Mutating a nanobody against a Dictyobacter DUF4351 protein

The target is a DUF4351 domain-containing protein from Dictyobacter, possibly just one domain of it.

Target sequence: MPDNNYDELRNTWIYQEIQQHIQTQLQQQDREKQYQALYIIVQARFPRLLALVEQKATTTHNARQLQTLVIHVASARTEKEARRQLLDAASPS

Starting nanobody, numbered sequentially along the chain: QVQLQESGGGLVQPGGSLRLSCAASGSISSIISMGWYRQPPGKQREWVATINSEGELYYADSVKGRFAISRDNAKNTVYLQMNDLKPEDTAVYYCNAAAINALSWGQGTQVTVSS

Co-folded model of the target and the binder:
Amino acid sequence: MPDNNYDELRNTWIYQEIQQHIQTQLQQQDREKQYQALYIIVQARFPRLLALVEQKATTTHNARQLQTLVIHVASARTEKEARRQLLDAASPS
Amino acid sequence: QVQLQESGGGLVQPGGSLRLSCAASGSISSIISMGWYRQPPGKQREWVATINSEGELYYADSVKGRFAISRDNAKNTVYLQMNDLKPEDTAVYYCNAAAINALSWGQGTQVTVSS
């Protein structure tokens, strides 16, 4: 079970491995890779939110917007925080 | 690259049980989670259950208490034990594996719950 403690969630094994790969992909700005990274994180940590992630497959979010979302969701301490990040990204800012 | 093969689907009466299997091969050491999804007739695919590499288990509310996901690391196989099956559980069930930079999907196995 994921721990509710902020530091343990932030330092999870999946967060560390995803951050390593995000650096490799920054130069590419590849929307499909960012969407895939988001899916991988959410399936592993907050899978109840996968319906929200799948909505991103049909939105106009570009690679930069999805990359920002990946970083914020990967940093989320709780499912509630991750949900908030996914819902906020659905609105233009 | 990971290859996935589902098996175990079939026709069952309401209240019955089935066990689905998902055998993984290829670059399996990079897998960080595996999940089961289902697509009911005429509906969008929906998430059912997840097991991650730390052994954490998650279930959709609609199946909690009736379905159990498990893993056999020696066989690189994930299972979905489905008990107390209902007509609304009728769907094509898909297995999914997530590695750091890749998602892989199986071809699906049909589960039909009908009297």

Every structure and binding effect described here is computed, and none is measured.

Q: Design 1 makes A99T and L103I in the binder's CDR3. A99 grazes target I40, and L103 rests against target Q36, Y39 and I40. Would the variant be expected to bind less well than the starting nanobody?

A: No; it is expected to bind better, and this becomes the working design. T99 and I103 touch the same residues as their predecessors, so the contacts do not explain the gain. Isoleucine does preserve a hydrophobic partner for target Y39 and I40.

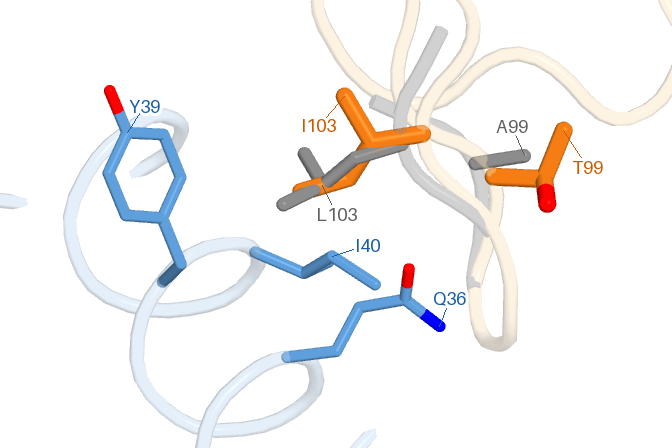
L103I and A99T beside target Q36, Y39 and I40, with old side chains gray, new ones orange and target residues blue. These views use one predicted model apiece and draw its polar contacts as dashes; only those that persist from model to model count as bonds in the text.

Q: Design 2 adds G35S in CDR1, and A98R and I100V in CDR3. G35 brushes target Q43, A98 sits against target I40, and I100 grazes it. Which direction does predicted binding move?

A: Sharply downward, and the mutations are dropped. No reliable pose emerges. A long, charged arginine may not fit where alanine meets a hydrophobic side chain, though the other mutations could share the blame.

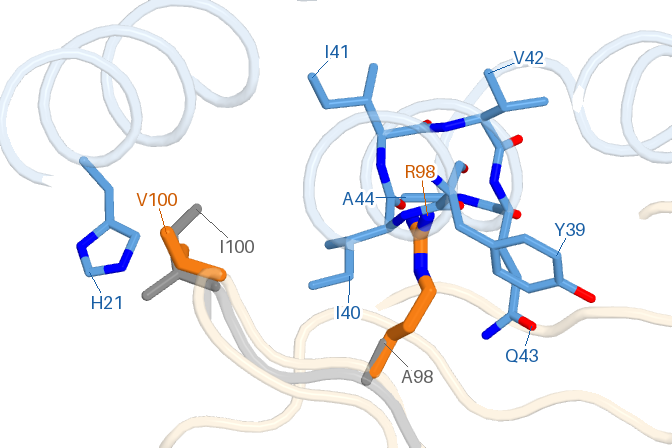
A98R and I100V overlaid on the earlier pose, near target H21, I40 and Q43.

Q: Design 3 tries N52R in CDR2, with N96S and I100S in CDR3. N52 touches target A44 and hydrogen-bonds to its backbone, N96 hydrogen-bonds to target Q43, and I100 grazes target I40. Is the variant predicted to bind less or more avidly than the working design?

A: Much less avidly, so it is set aside. The binder docks differently, with R52 bonding to the backbone of target A74, S75 and A76 and lying against the like-charged target R45. Neither serine keeps a lasting contact. The two asparagines probably help fix the original orientation.

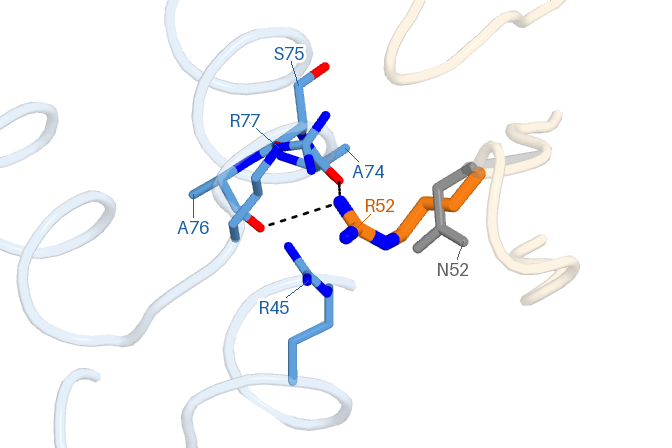
N52R near target R45, A74, S75 and A76, with the old binder overlaid on the new pose.

Q: Design 4 makes G35A and I100W. Binder G35 only skims target Q43, as I100 does target I40. Would this variant be expected to bind less well than the working design?

A: No; better binding is predicted, and both mutations are carried forward. A35 settles against target Q43. W100 lies along target E17, I18 and H21, and its backbone hydrogen-bonds to target Q25. Binder Y58 also gains a bond to the backbone of target R45. The broad indole plausibly helps by covering another stretch of helix, while alanine's methyl may fill a small gap.

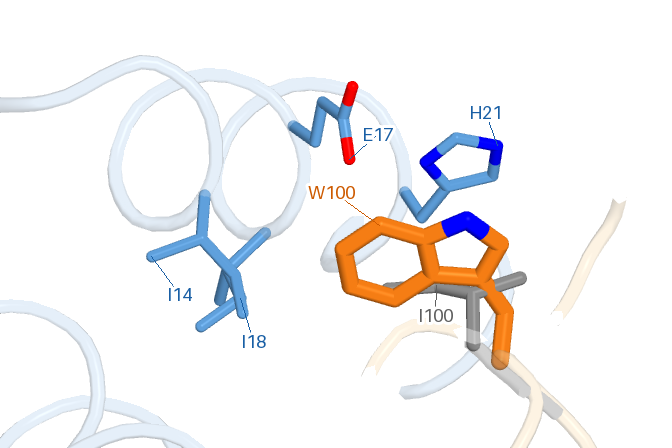
I100W beside target I14, E17, I18 and H21.

Q: Design 5 pairs S33R in CDR1 with W100R. S33 hydrogen-bonds to target Q43 and touches target A44, while W100 covers target E17, I18 and H21. Which way is binding expected to move?

A: Far downward, and neither mutation stays. The binder cannot be placed with confidence. Arginine may overcrowd the serine's site, and at position 100 it would be a poor substitute for a flat, largely nonpolar ring.

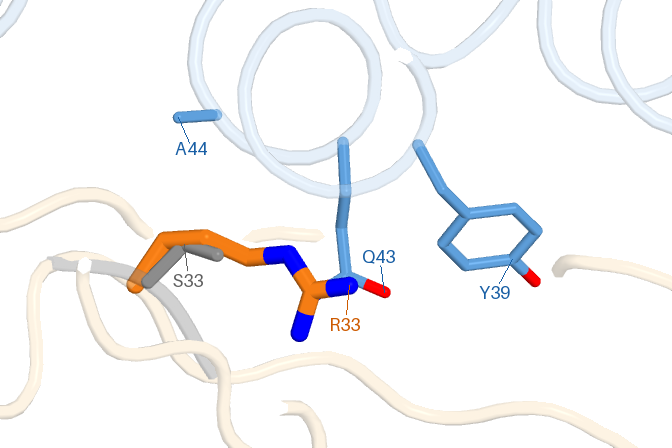
S33R overlaid on the earlier pose, near target Y39, Q43 and A44.

Q: Design 6 makes T50I and E54Y in CDR2. T50 lies against target Q43 and P47. E54 touches target W13 and I14 and hydrogen-bonds to their backbone. Is predicted binding less or more avid?

A: Far less avid, so the working design stands. I50 keeps threonine's neighbors, but Y54 finds no stable partner. Binder A35 leaves target Q43, Y37 leaves target L50, and Y58 trades its bond to target R45 for contact with R48. Losing the glutamate's hold, enlarging position 50, or both may unseat the binder.

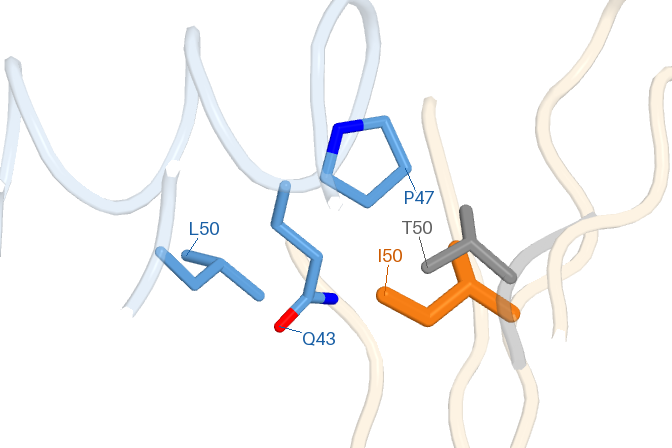
T50I beside target Q43, P47 and L50.

Q: Design 7 makes E54W, Y58M and Y59R in CDR2. E54 holds target W13 and I14, Y58 touches target P47 and bonds to the backbone of R45, and Y59 brushes target R48. Would one anticipate a drop in predicted binding?

A: No; the variant is expected to bind better, and it is the new working design. W54 nestles among target I14, E17, I18 and R45, hydrogen-bonding to E17 and, through its backbone, to R10. M58 retains target P47, R59 remains marginal, and binder W100 now reaches target I22. Tryptophan offers both a wide nonpolar face and a hydrogen-bond donor, which may suit this mixed surface, although its effect is not isolated.

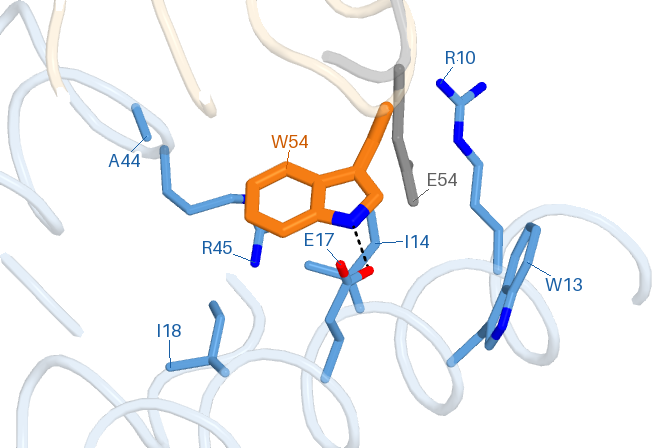
E54W among target R10, I14, E17, I18 and R45.

Q: Design 8 introduces A98Y and I103W in CDR3. A98 meets target I40, and I103 meets target Q36, Y39 and I40. Where does predicted binding go?

A: Steeply downward, and the pair is discarded. No trustworthy pose is found. Both positions already lie close to the same target helix, so there is probably too little room for two large rings.

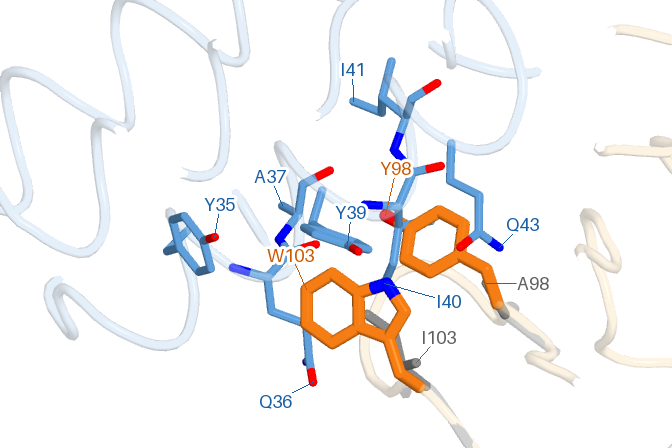
I103W and A98Y overlaid on the earlier pose, near target Q36, Y39 and I40.

Q: Design 9 combines S33D with N101G in CDR3. Binder S33 hydrogen-bonds to target Q43 beside A44, and the backbone of N101 bonds to target Q36. Is the variant expected to bind less or more avidly?

A: Much less avidly, so neither mutation is kept. The modelled pose is uncertain. Aspartate may bury an unpaired charge where a small neutral residue fits, and glycine could loosen the loop that presents the backbone bond.

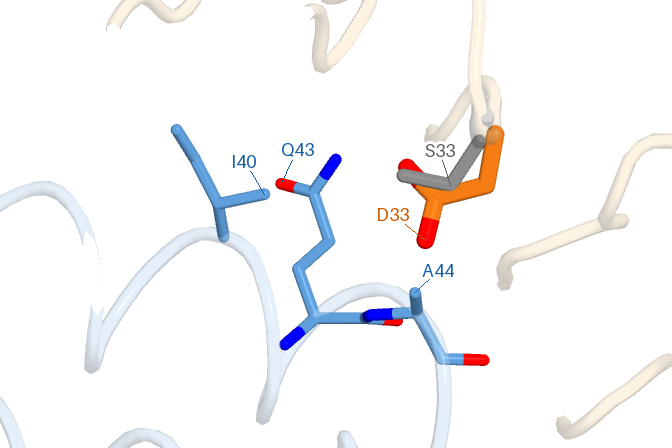
S33D overlaid on the earlier pose, near target I40, Q43 and A44.

Q: Design 10 makes T50R, G55I and N96Q. In the working design, T50 bonds to the backbone of target Q43 and touches P47, G55 in CDR2 skims target R10, and N96 bonds to target Q43. Would the variant be expected to bind less well?

A: Yes, far weaker binding is predicted, and the design is dropped. It has no dependable pose. All three residues grow, and longer side chains at 50 and 96 may overshoot the short hydrogen bonds around target Q43.

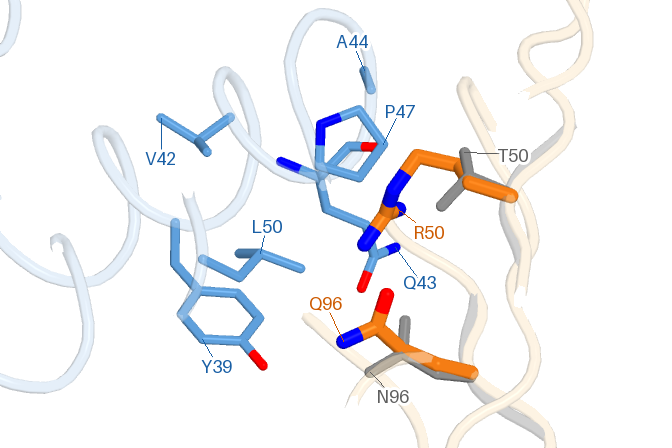
T50R and N96Q overlaid on the earlier pose, near target Y39, Q43 and P47.

Q: Design 11 tries T50D, N52Q and A98S. Binder T50 and N52 bond to the backbone of target Q43 and A44 respectively, and A98 touches target I40. Which direction does computed binding move?

A: Far downward, leaving the working design unchanged. No convincing pose results. The mutations look modest, but they add charge near a backbone carbonyl, lengthen an amide and put a hydroxyl against isoleucine. Any of these could spoil a close fit.

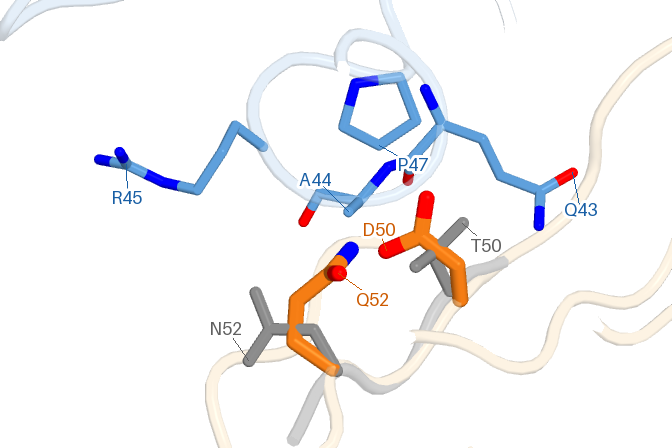
T50D and N52Q overlaid on the earlier pose, near target Q43, A44 and P47.

Q: Design 12 makes G55Y, N96T and T99D. Binder G55 and T99 lightly touch target R10 and I40 respectively, and N96 hydrogen-bonds to target Q43. Is the variant predicted to bind less or more avidly?

A: Less avidly, and it is not retained. Y55 makes no persistent contact, D99 stays peripheral, and T96 only brushes target Q43. Binder W54 gains target W13, but N52 and I103 ease away from target A44 and Q36. The missing bond to Q43 is a plausible cause.

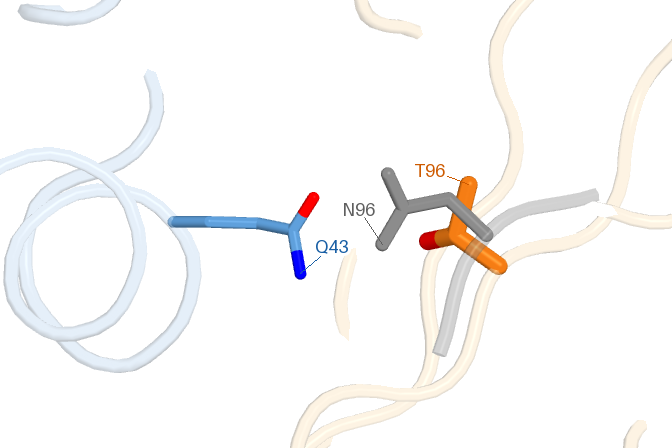
N96T beside target Q43.

Q: Design 13 makes M58F and I103L. Binder M58 rests on target P47, and I103 on target Q36, Y39 and I40. Would one anticipate a drop in predicted binding?

A: No, comparable binding is expected, and the working design stays. F58 still covers target P47, and L103 keeps target Y39 and I40 while losing Q36. Binder W100 slips off target I22. Both mutated positions seem to accept a similar hydrophobic residue.

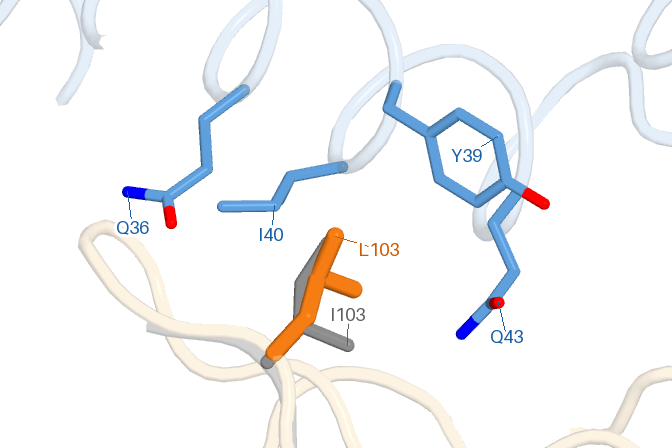
I103L beside target Q36, Y39, I40 and Q43.

Q: Design 14 pairs N52T with R59L in CDR2. N52 touches target A44 and bonds to its backbone, while R59 grazes target R48. Which way does predicted binding move?

A: Strongly downward, so both are rejected. T52 touches target A44 without the hydrogen bond, and L59 has no consistent partner. Binder W54 loses target E17, I32 loses target I40, and framework K64 approaches the like-charged target R48. Asparagine's bond may position CDR2, which would fit the poor results of the designs carrying arginine or glutamine there.

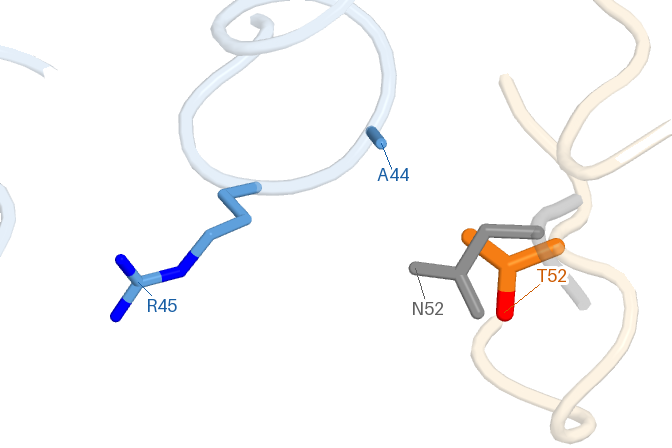
N52T beside target A44 and R45.

Q: Design 15 makes G55H, T99I and I103E. Binder G55 skims target R10, T99 skims target I40, and I103 lies against target Q36, Y39 and I40. Is the variant expected to bind less or more avidly?

A: Less avidly, and the mutations are dropped. H55 and I99 remain marginal. E103 gives up isoleucine's packing for a hydrogen bond to target Q43, while binder S33 loses its bond to Q43 and Y37 its bond to target Y39. The glutamate probably disturbs this polar network while uncovering a hydrophobic patch.

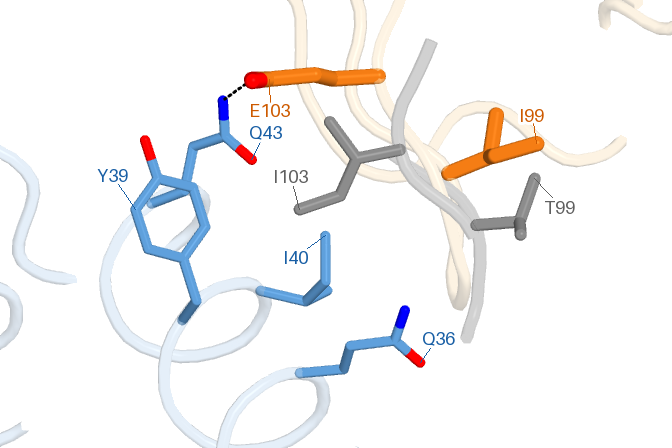
I103E and T99I near target Q36, Y39, I40 and Q43.

Q: Design 16 combines E56W in CDR2 with T99S and A102F in CDR3. E56 forms a salt bridge with target R45, T99 grazes target I40, and A102 grazes target Q36 and I40. Would this variant be expected to bind less well than the working design?

A: Yes, much weaker binding is predicted, so the working design holds. W56 leans on target I14 and R45, while S99 and F102 make only glancing contact. The binder shifts, and N96 and A98 meet target Y39 as framework Y37 loses its hold there. The new packing apparently cannot make up for the lost salt bridge and displaced framework.

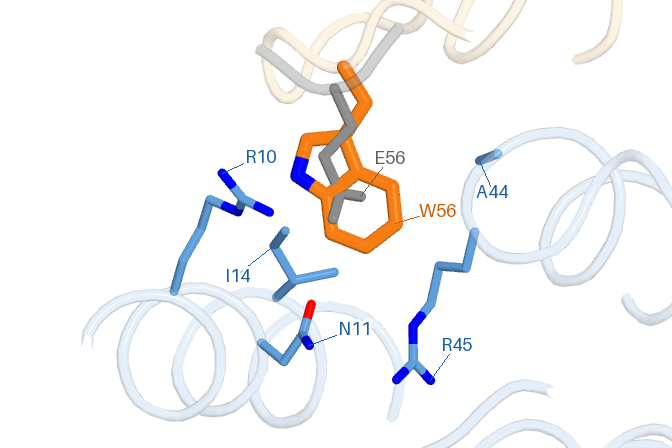
E56W near target R10, I14, A44 and R45.

Q: Design 17 makes T50V and E56K. Binder T50 bonds to the backbone of target Q43 and touches P47, and E56 pairs with target R45. Which direction does predicted binding move?

A: Downward, and neither is adopted. V50 touches target Q43 and P47 but has no hydroxyl to bond with. K56 makes no sustained contact, as might be expected of a positive charge near arginine. Binder W54 and W100 also lose target I18 and I22 respectively. Either lost polar interaction could account for the decline.

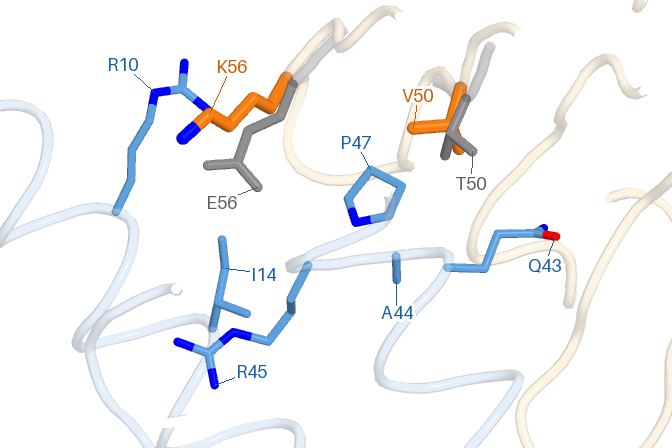
T50V and E56K near target Q43, R45 and P47.

The best overall is design 7, which carries G35A, E54W, Y58M, Y59R, A99T, I100W and L103I. It is predicted to bind far better than the starting nanobody, with a confidently modelled interface.

Final sequence: QVQLQESGGGLVQPGGSLRLSCAASGSISSIISMAWYRQPPGKQREWVATINSWGELMRADSVKGRFAISRDNAKNTVYLQMNDLKPEDTAVYYCNAATWNAISWGQGTQVTVSS

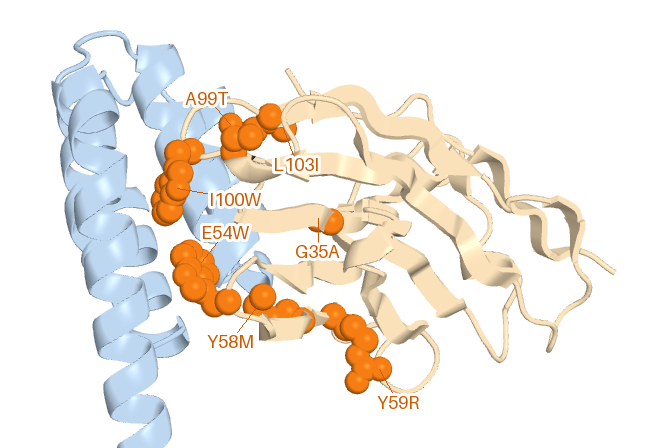
The whole final complex, with the target pale blue, the binder pale orange and side chains that differ from the start as orange spheres.

The predictions favor small or short side chains against the target helix bearing I40, Q43 and A44. Binder S33, T50, N52 and N96 supply neutral hydrogen bonds there, while A35 and A98 fit closely. In the framework, Y37 holds target Y39 and Q43, and W47 covers target P47, R48 and L50.

Farther out, they favor tryptophans at binder 54 and 100, spanning target I14, E17, I18, H21 and I22. A medium hydrophobic residue at 103 suits target Y39 and I40, and methionine or phenylalanine at 58 suits target P47. Acidic E56 and D61 complement target R45 and R48.

The predictions argue against bulk or charge at binder 33, 50, 98 and 103, against replacing the asparagines at 52 and 96, and against giving up the acid at 56. Because every design changes two or three residues together, these preferences are inferences from combined effects.